A phenylalanine on a helix, flanked by glutamates, marked the binding site on the target, a cystatin domain-containing protein from Benincaseae.

Target sequence: MSSEDISIPKVDPAVPIKDVDSEEIRGFGEFAVSEHNEATGENLEFVKVINGLEQGRRGFRIDFTLVLSAKNSIGIIWTYKVKVFLNQRAGVRLLEFEAVLNENGNQS

Starting minibinder, 85 residues: MYIFKFPVSVDMKNDKGEIVTLRVLLIFHIEGDDYSVEMLPAPDFYEKAKKLSPDQVKRAKERLERKAKLMLVLAKREKEEEEAQ

In silico complex, binder last:
């Protein structure tokens, strides 16, 4: 140990996204749905971002956690929680895509 | 003027079930509020693309273009960090 304690770099706290209707945030929502469809063979149609969190790590990574709605092939709109990340080396990737259950535990 | 370079890729599943990865280098040029992006294919891009159908190549290019639009967010934040120094 040097003359100081070793400290772990702090991760910025996740903060609410102020404008979920921005072209930027809609773009991440559309990306998440498109990548999900490619991976699973589903044909979801992006509708909108409902809310989300943004978390950055100074110049290395940005994480977006979004709650969005999408319409399935029979026209039913469901809500999904998705996580997208960006960094200089990996580009942009979908990390999580999961249906959000309502208060009764049912998918609407 | 700022120039940022980011590698991006997409994985495509071909008709044989094989995973084919296509890679490009994004080159962002940012001047004030204006920007442009170049997509520079990796040296093996076209050789790997031959393993895909024409429709699959079109879809891969669309996926890469969508990624390019989103990577602009990172490019703009890098510009802001450089301006703050």
């Amino acid at each position: 140990m040097s003359s100081e304690d070793i400290s772990i770099p702090k991760v910025d706290p996740a903060v609410p996204i102020k404008d979920v209707d921005s072209e930027e945030i809609r773009g991440f929502g559309e990306f998440a749905v498109s990548e999900h469809n490619e991976a699973t063979g589903e044909n979801l149609e992006f509708v909108k971002v409902i809310n989300g969190l943004e978390q950055g790590r100074r110049g290395f990574r940005i994480d977006f956690t979004l709650v969005l709605s999408a319409k399935n092939s029979i026209g039913i709109i469901w809500t999904y929680k998705v996580k997208v990340f960006l960094n200089q080396r990996a580009g942009v990737r979908l990390l999580e895509f999961e249906a959000v259950l309502n208060e009764n535990g049912n998918q609407s | 003027m700022y120039i940022f370079k980011f590698p991006v890729s997409v994985d495509m599943k071909n008709d044989k079930g094989e995973i084919v990865t296509l890679r490009v280098l994004l080159i962002f040029h940012i001047e004030g509020d204006d920007y442009s992006v170049e997509m520079l294919p990796a040296p093996d891009f076209y050789e790997k693309a031959k393993k895909l159908s024409p429709d699959q190549v079109k879809r891969a290019k669309e996926r890469l273009e969508r990624k390019a639009k989103l990577m602009l967010v990172l490019a703009k934040r890098e510009k802001e960090e450089e301006e703050a120094q």

All structures were predicted by computer, and all outcomes were calculated from their interfaces rather than measured.

The binder's second helix lay across a nonpolar patch formed by target Phe28, Phe31, Ile62 and Val92, with its arginines reaching the surrounding glutamates. Each variant carried substitutions in the baseline, meaning the best binder up to that point.

The first variant had histidine in place of Arg59, which had formed a salt bridge with target Glu38, and isoleucine in place of Leu70, which had rested against target Gly27, Phe28, Phe31 and Val92. This binder was predicted to stick less well than the baseline. His59 hydrogen-bonded to Glu38 and Ile70 additionally reached target Leu86, but binder Leu74 and Arg77 lost touch with target Ile62. Either the missing charge pair or the shifted packing may have been responsible.

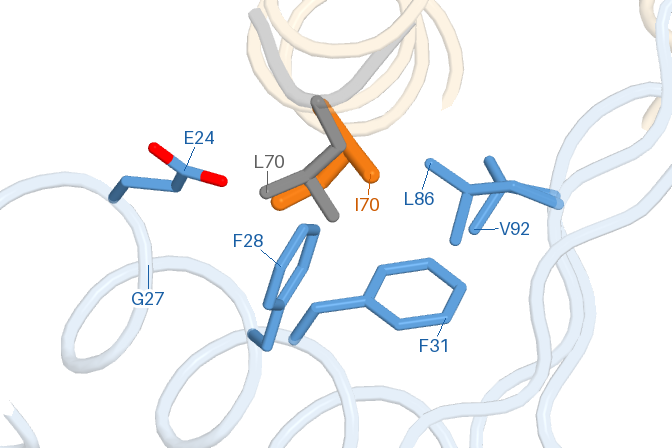
Isoleucine (orange) in place of Leu70 (gray), with target residues including Phe28, Phe31 and Val92 in blue. Dashes in these pictures mark polar contacts in a single prediction; the discussion ignores those that don't recur across predictions.

Histidine in place of Arg63, a partner of target Glu35 and Glu38, was combined with tyrosine in place of Arg77, which had paired with target Glu54 and leaned on Ile62. Predicted binding was far lower. The binder could not be placed reliably, so new contacts were unknown, although removing positive charges opposite an acidic surface was a plausible cause.

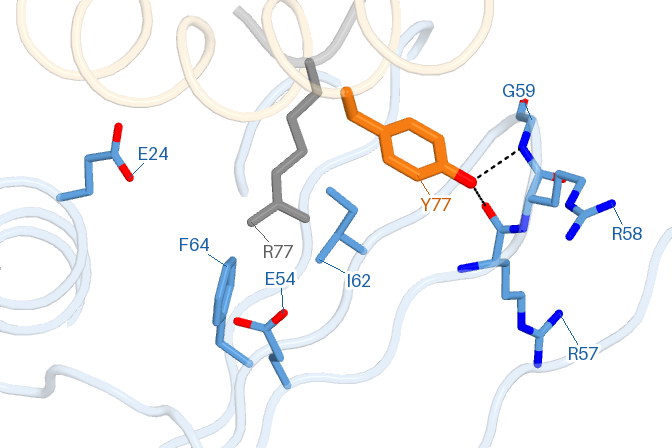
Tyrosine in place of Arg77, with target Glu54, Arg58 and Ile62.

The next variant had threonine in place of Phe6, a first-strand residue lying against target Gln88, and tyrosine in place of Arg63, the partner of target Glu35. It was computed to be a large regression from the baseline. No dependable arrangement of the complex emerged, and the effects of the smaller strand residue and the lost charge could not be separated.

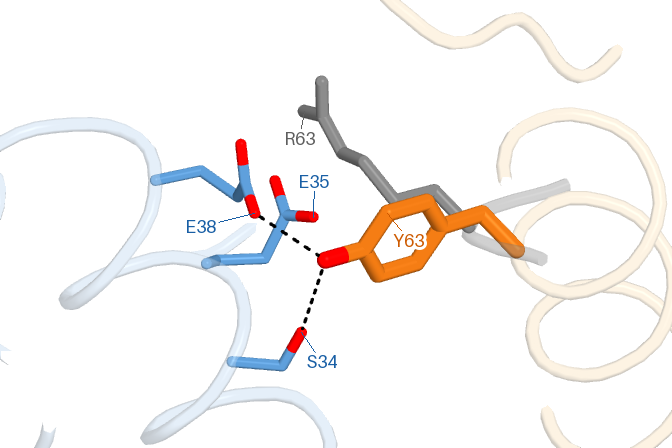
Tyrosine in place of Arg63, with target Ser34, Glu35 and Glu38.

Lysine in place of Glu62, which had no consistent target contact, came with methionine in place of Glu78, which had hydrogen-bonded to target Gln88. The pair was a predicted gain for binding and became the new baseline. Met78 lay against Gln88, while Lys62 still had no partner. Elsewhere, binder Arg66 gained a hydrogen bond to target Ser34, and binder Met71 reached target Leu86. Better packing, less repulsion from the acidic site, or both may have helped.

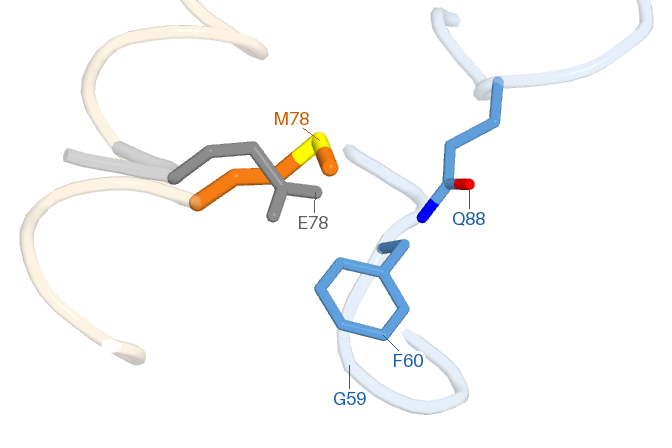
Methionine in place of Glu78, with target Gly59, Phe60 and Gln88.

On this baseline, isoleucine in place of Leu70, beside target Phe28 and Phe31, accompanied phenylalanine in place of Arg77, the partner of target Glu54. The resulting binder was expected to stick far less well. Phe77 touched target Arg57, Arg58, Phe60 and Ile62, and Ile70 exchanged target Gly27 for Leu86, which binder Met71 no longer reached. The ring's broader contacts apparently did not offset the lost salt bridge and altered packing.

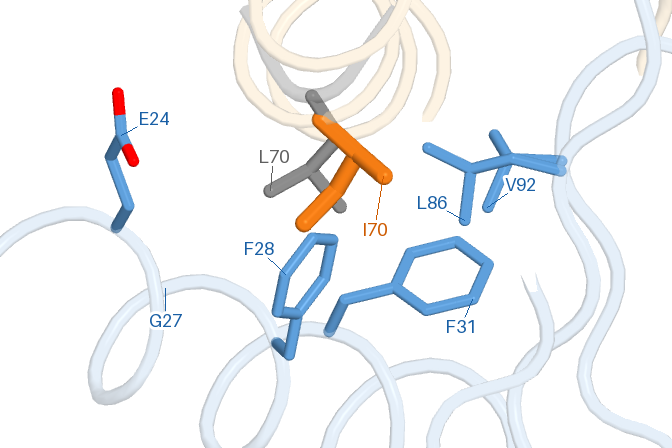
Isoleucine in place of Leu70, with target Gly27, Phe28, Phe31 and Leu86.

Tyrosine in place of Arg66, which had contacted target Glu30, Phe31 and Ser34, was paired with threonine in place of Arg77, which had engaged target Glu54 and Ile62. Modelled binding fell sharply. Tyr66 hydrogen-bonded to target Glu30 and the Gly27 backbone but not to Ser34, and Thr77 only grazed the target. Threonine probably lacked both the reach and the charge to stand in for arginine, though either substitution could have contributed.

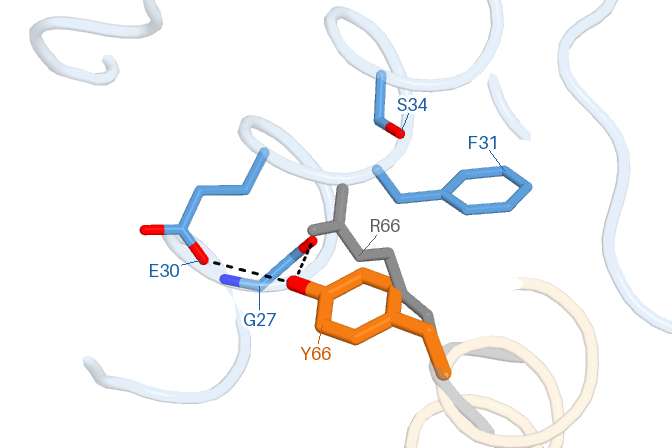
Tyrosine in place of Arg66, with target Gly27, Glu30, Phe31 and Ser34.

Another variant carried histidine in place of Arg63, which had bridged target Glu35 and Glu38, and tyrosine in place of Arg66, which had lain against target Phe31. The prediction was a marked step back from the baseline. The binder's position was too uncertain to assign contacts; weaker attraction to the target's acidic helix was one possible explanation.

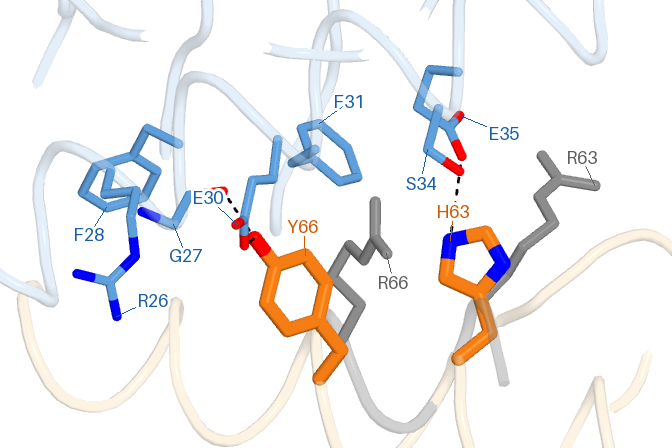
Tyrosine in place of Arg66 and histidine in place of Arg63, with target Glu30, Phe31 and Glu35.

Lysine in place of Arg63, the partner of target Glu35 and Glu38, was tested with arginine in place of Glu81, which had only brushed target Gly59. Together they were a computed loss for binding. Lys63 kept the salt bridges but not the packing against Glu38, and Arg81 engaged target Arg58 and Gly59. Despite further new contacts, binder Arg59 lost its bridge to Glu38, and binder Lys67 its hydrogen bond to target Val92. These losses may have outweighed the additions.

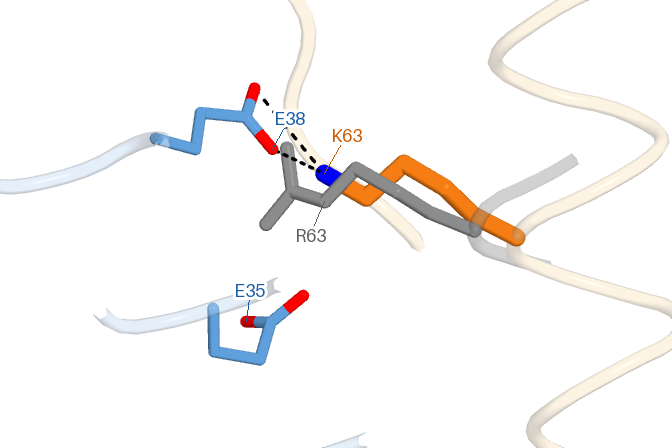
Lysine in place of Arg63, with target Glu35 and Glu38.

Histidine in place of Phe6, next to target Gln88, was joined by valine in place of Leu74, which had nestled among target Ile62, Leu86, Asn87 and Gln88. The binder bearing them was predicted to hold the target far more weakly than the baseline, and its placement was unresolved. Valine is shorter than leucine and less suited to helices, so it may have underfilled this hollow, but its effect was not isolated.

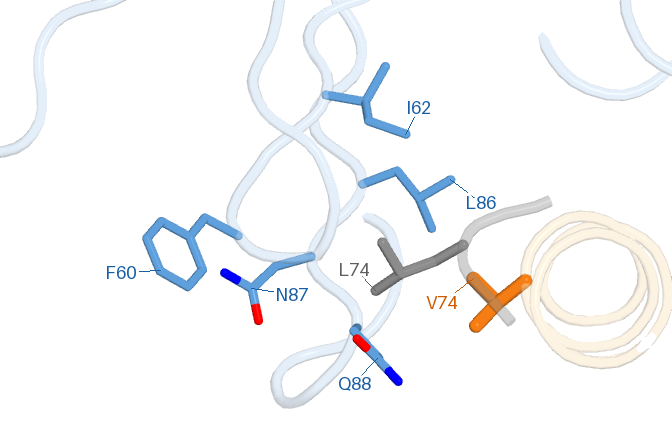
Valine in place of Leu74, with target Ile62, Leu86, Asn87 and Gln88.

Tyrosine in place of Phe6, the neighbour of target Gln88, came with methionine in place of Arg77, which had contacted target Glu54 and Ile62. Computed binding was much lower. Tyr6 still lay against Gln88 and Met77 against Ile62, but the salt bridge disappeared and binder Leu74 parted from Ile62. This suggested that a long side chain without a charge was insufficient at position 77.

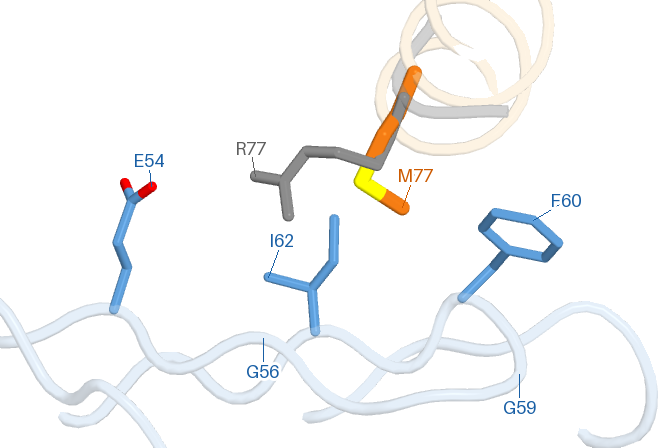
Methionine in place of Arg77, with target Glu54, Phe60 and Ile62.

Isoleucine in place of Leu70, over target Gly27, Phe28, Phe31 and Val92, was next combined with leucine in place of Arg77, the partner of target Glu54. The variant was modelled as a large regression. Leu77 retained only target Ile62, Ile70 again traded Gly27 for target Leu86, and binder Met71 and Leu74 each lost some packing. Isoleucine's branching near the backbone may have disturbed the helix's fit, compounding the loss of charge.

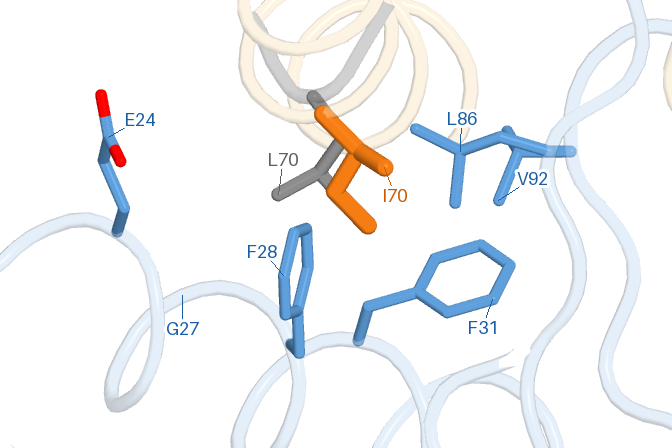
Isoleucine in place of Leu70, with target Phe28, Phe31, Leu86 and Val92.

Lysine in place of Arg59, which had paired with target Glu38, accompanied histidine in place of Arg66, which had hydrogen-bonded to target Ser34 and the Glu30 backbone. The combination was a predicted loss for binding. Lys59 preserved the salt bridge, whereas His66 rested on target Glu30 and Phe31 without hydrogen bonds. Histidine's shorter reach thus seemed the likelier cause.

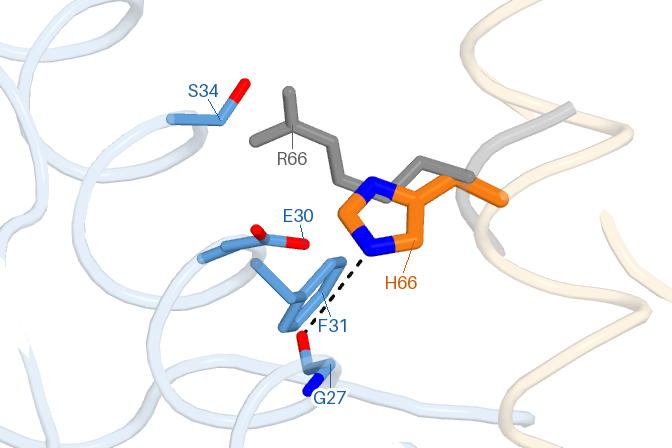
Histidine in place of Arg66, with target Glu30, Phe31 and Ser34.

Histidine in place of Pro7, which had skimmed the target loop at Gln88, Arg89 and Gly91, was paired with serine in place of Met71, which had contacted target Leu86, Gly91 and Val92. This binder was expected to stick about as well as the baseline, which was retained. Ser71 made little contact, but the His7 backbone hydrogen-bonded to those of Gln88 and Gly91, and binder Lys5 gained a backbone hydrogen bond to Gln88. Replacing proline frees a backbone NH, and the new bonds may have balanced the lost packing.

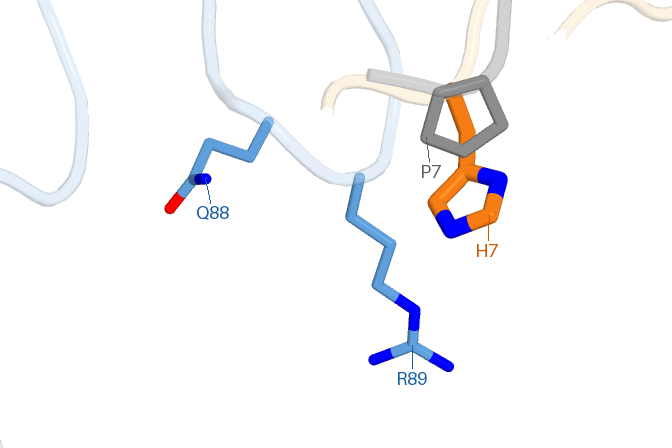
Histidine in place of Pro7, with target Gln88 and Arg89.

Glutamate in place of Lys67, which had touched target Phe31 and Val92, came with aspartate in place of Glu81, at the fringe of target Gly59. Predicted binding dropped steeply. Glu67 kept Val92 but lost Phe31, Asp81 remained peripheral, and binder Arg63 let go of target Glu38, although binder Arg66 gained a bridge to target Glu35. A negative charge near the target's acidic helix was probably unfavorable.

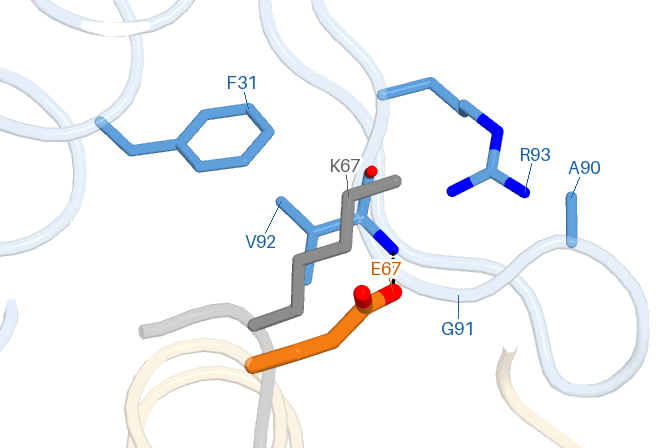
Glutamate in place of Lys67, with target Phe31, Gly91 and Val92.

Isoleucine in place of Val73, which had lain against target Glu24 and Phe28, was combined with glutamate in place of Met78, the neighbour of target Gln88. The computed result was a substantial regression. Ile73 added target Leu86 and Glu78 regained its original hydrogen bond, but binder Met71 lost Leu86 and binder Arg66 lost its hydrogen bond to target Ser34. Those contacts had arrived along with Met78, consistent with a benefit from methionine, though crowding by Ile73 was also possible.

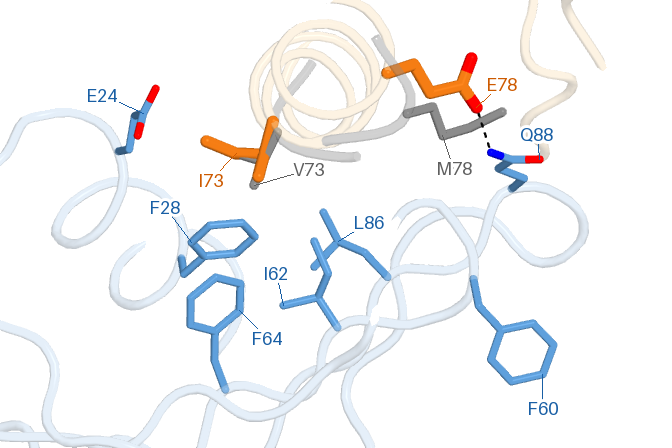
Isoleucine in place of Val73 and glutamate in place of Met78, with target Glu24, Phe28, Leu86 and Gln88.

Lysine in place of Glu65, which had no lasting target contact, accompanied arginine in place of Lys67, which had touched target Phe31 and Val92 and hydrogen-bonded to the latter's backbone. The pair was a large predicted gain for binding and was carried forward. Arg67 kept the packing and exchanged the hydrogen bond for a salt bridge with target Glu35, while Lys65 found no regular partner. The new bridge and the binder's more positive charge may both have contributed.

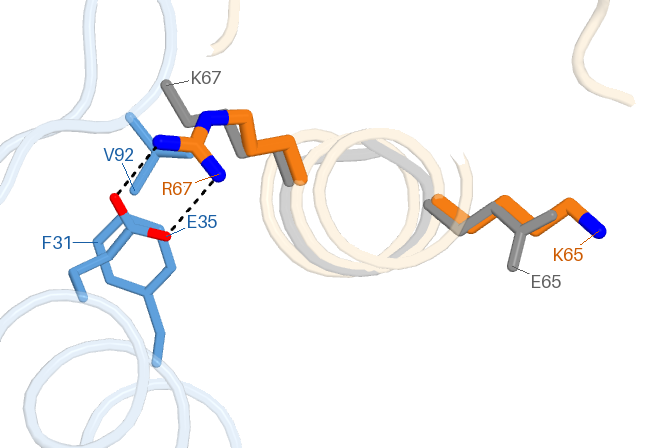
Arginine in place of Lys67 and lysine in place of Glu65, with target Phe31, Glu35 and Val92.

This last variant was the best overall, with a confidently modelled interface and predicted binding far better than at the start. It differed from the starting binder by Lys62, Lys65, Arg67 and Met78.

Final sequence: MYIFKFPVSVDMKNDKGEIVTLRVLLIFHIEGDDYSVEMLPAPDFYEKAKKLSPDQVKRAKKRLKRRAKLMLVLAKRMKEEEEAQ

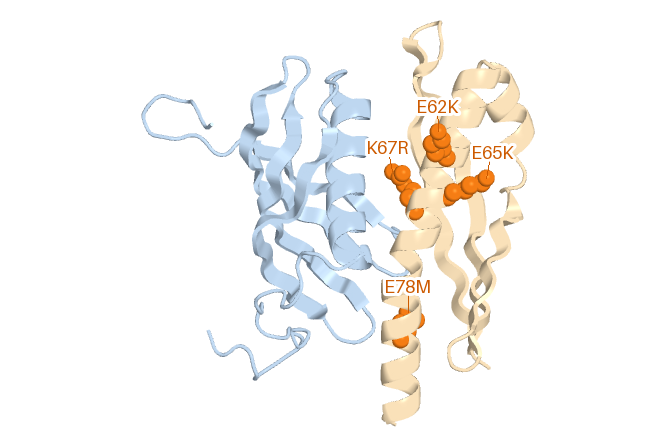
The final complex, with the target in pale blue, the binder in pale orange and side chains that differ from the start as orange spheres.

Since substitutions always came in pairs, preferences at single positions remained inferences. The predictions favored a helix with a nonpolar centre: binder Leu70 over target Phe28 and Phe31, Met71 against target Leu86 and Val92, Val73 beside target Phe28, and Leu74 and Met78 toward target Gln88, which binder Phe6 also touched. Around that centre they favored long, positive side chains, with Arg59, Arg63 and Arg67 facing target Glu35 and Glu38, Arg66 over target Phe31, and Arg77 paired with target Glu54. Both improvements also replaced a noncontacting binder glutamate with lysine.

The predictions disfavored variants with uncharged replacements for the interface arginines, especially at binder positions 63 and 77, an acid at 67 or 78, or β-branched replacements for Leu70 and Leu74. A small residue at 71 was tolerated in a variant that gained backbone hydrogen bonds to the target loop. Otherwise, extra contacts did not rescue predicted binding when existing charge pairs or central packing were lost.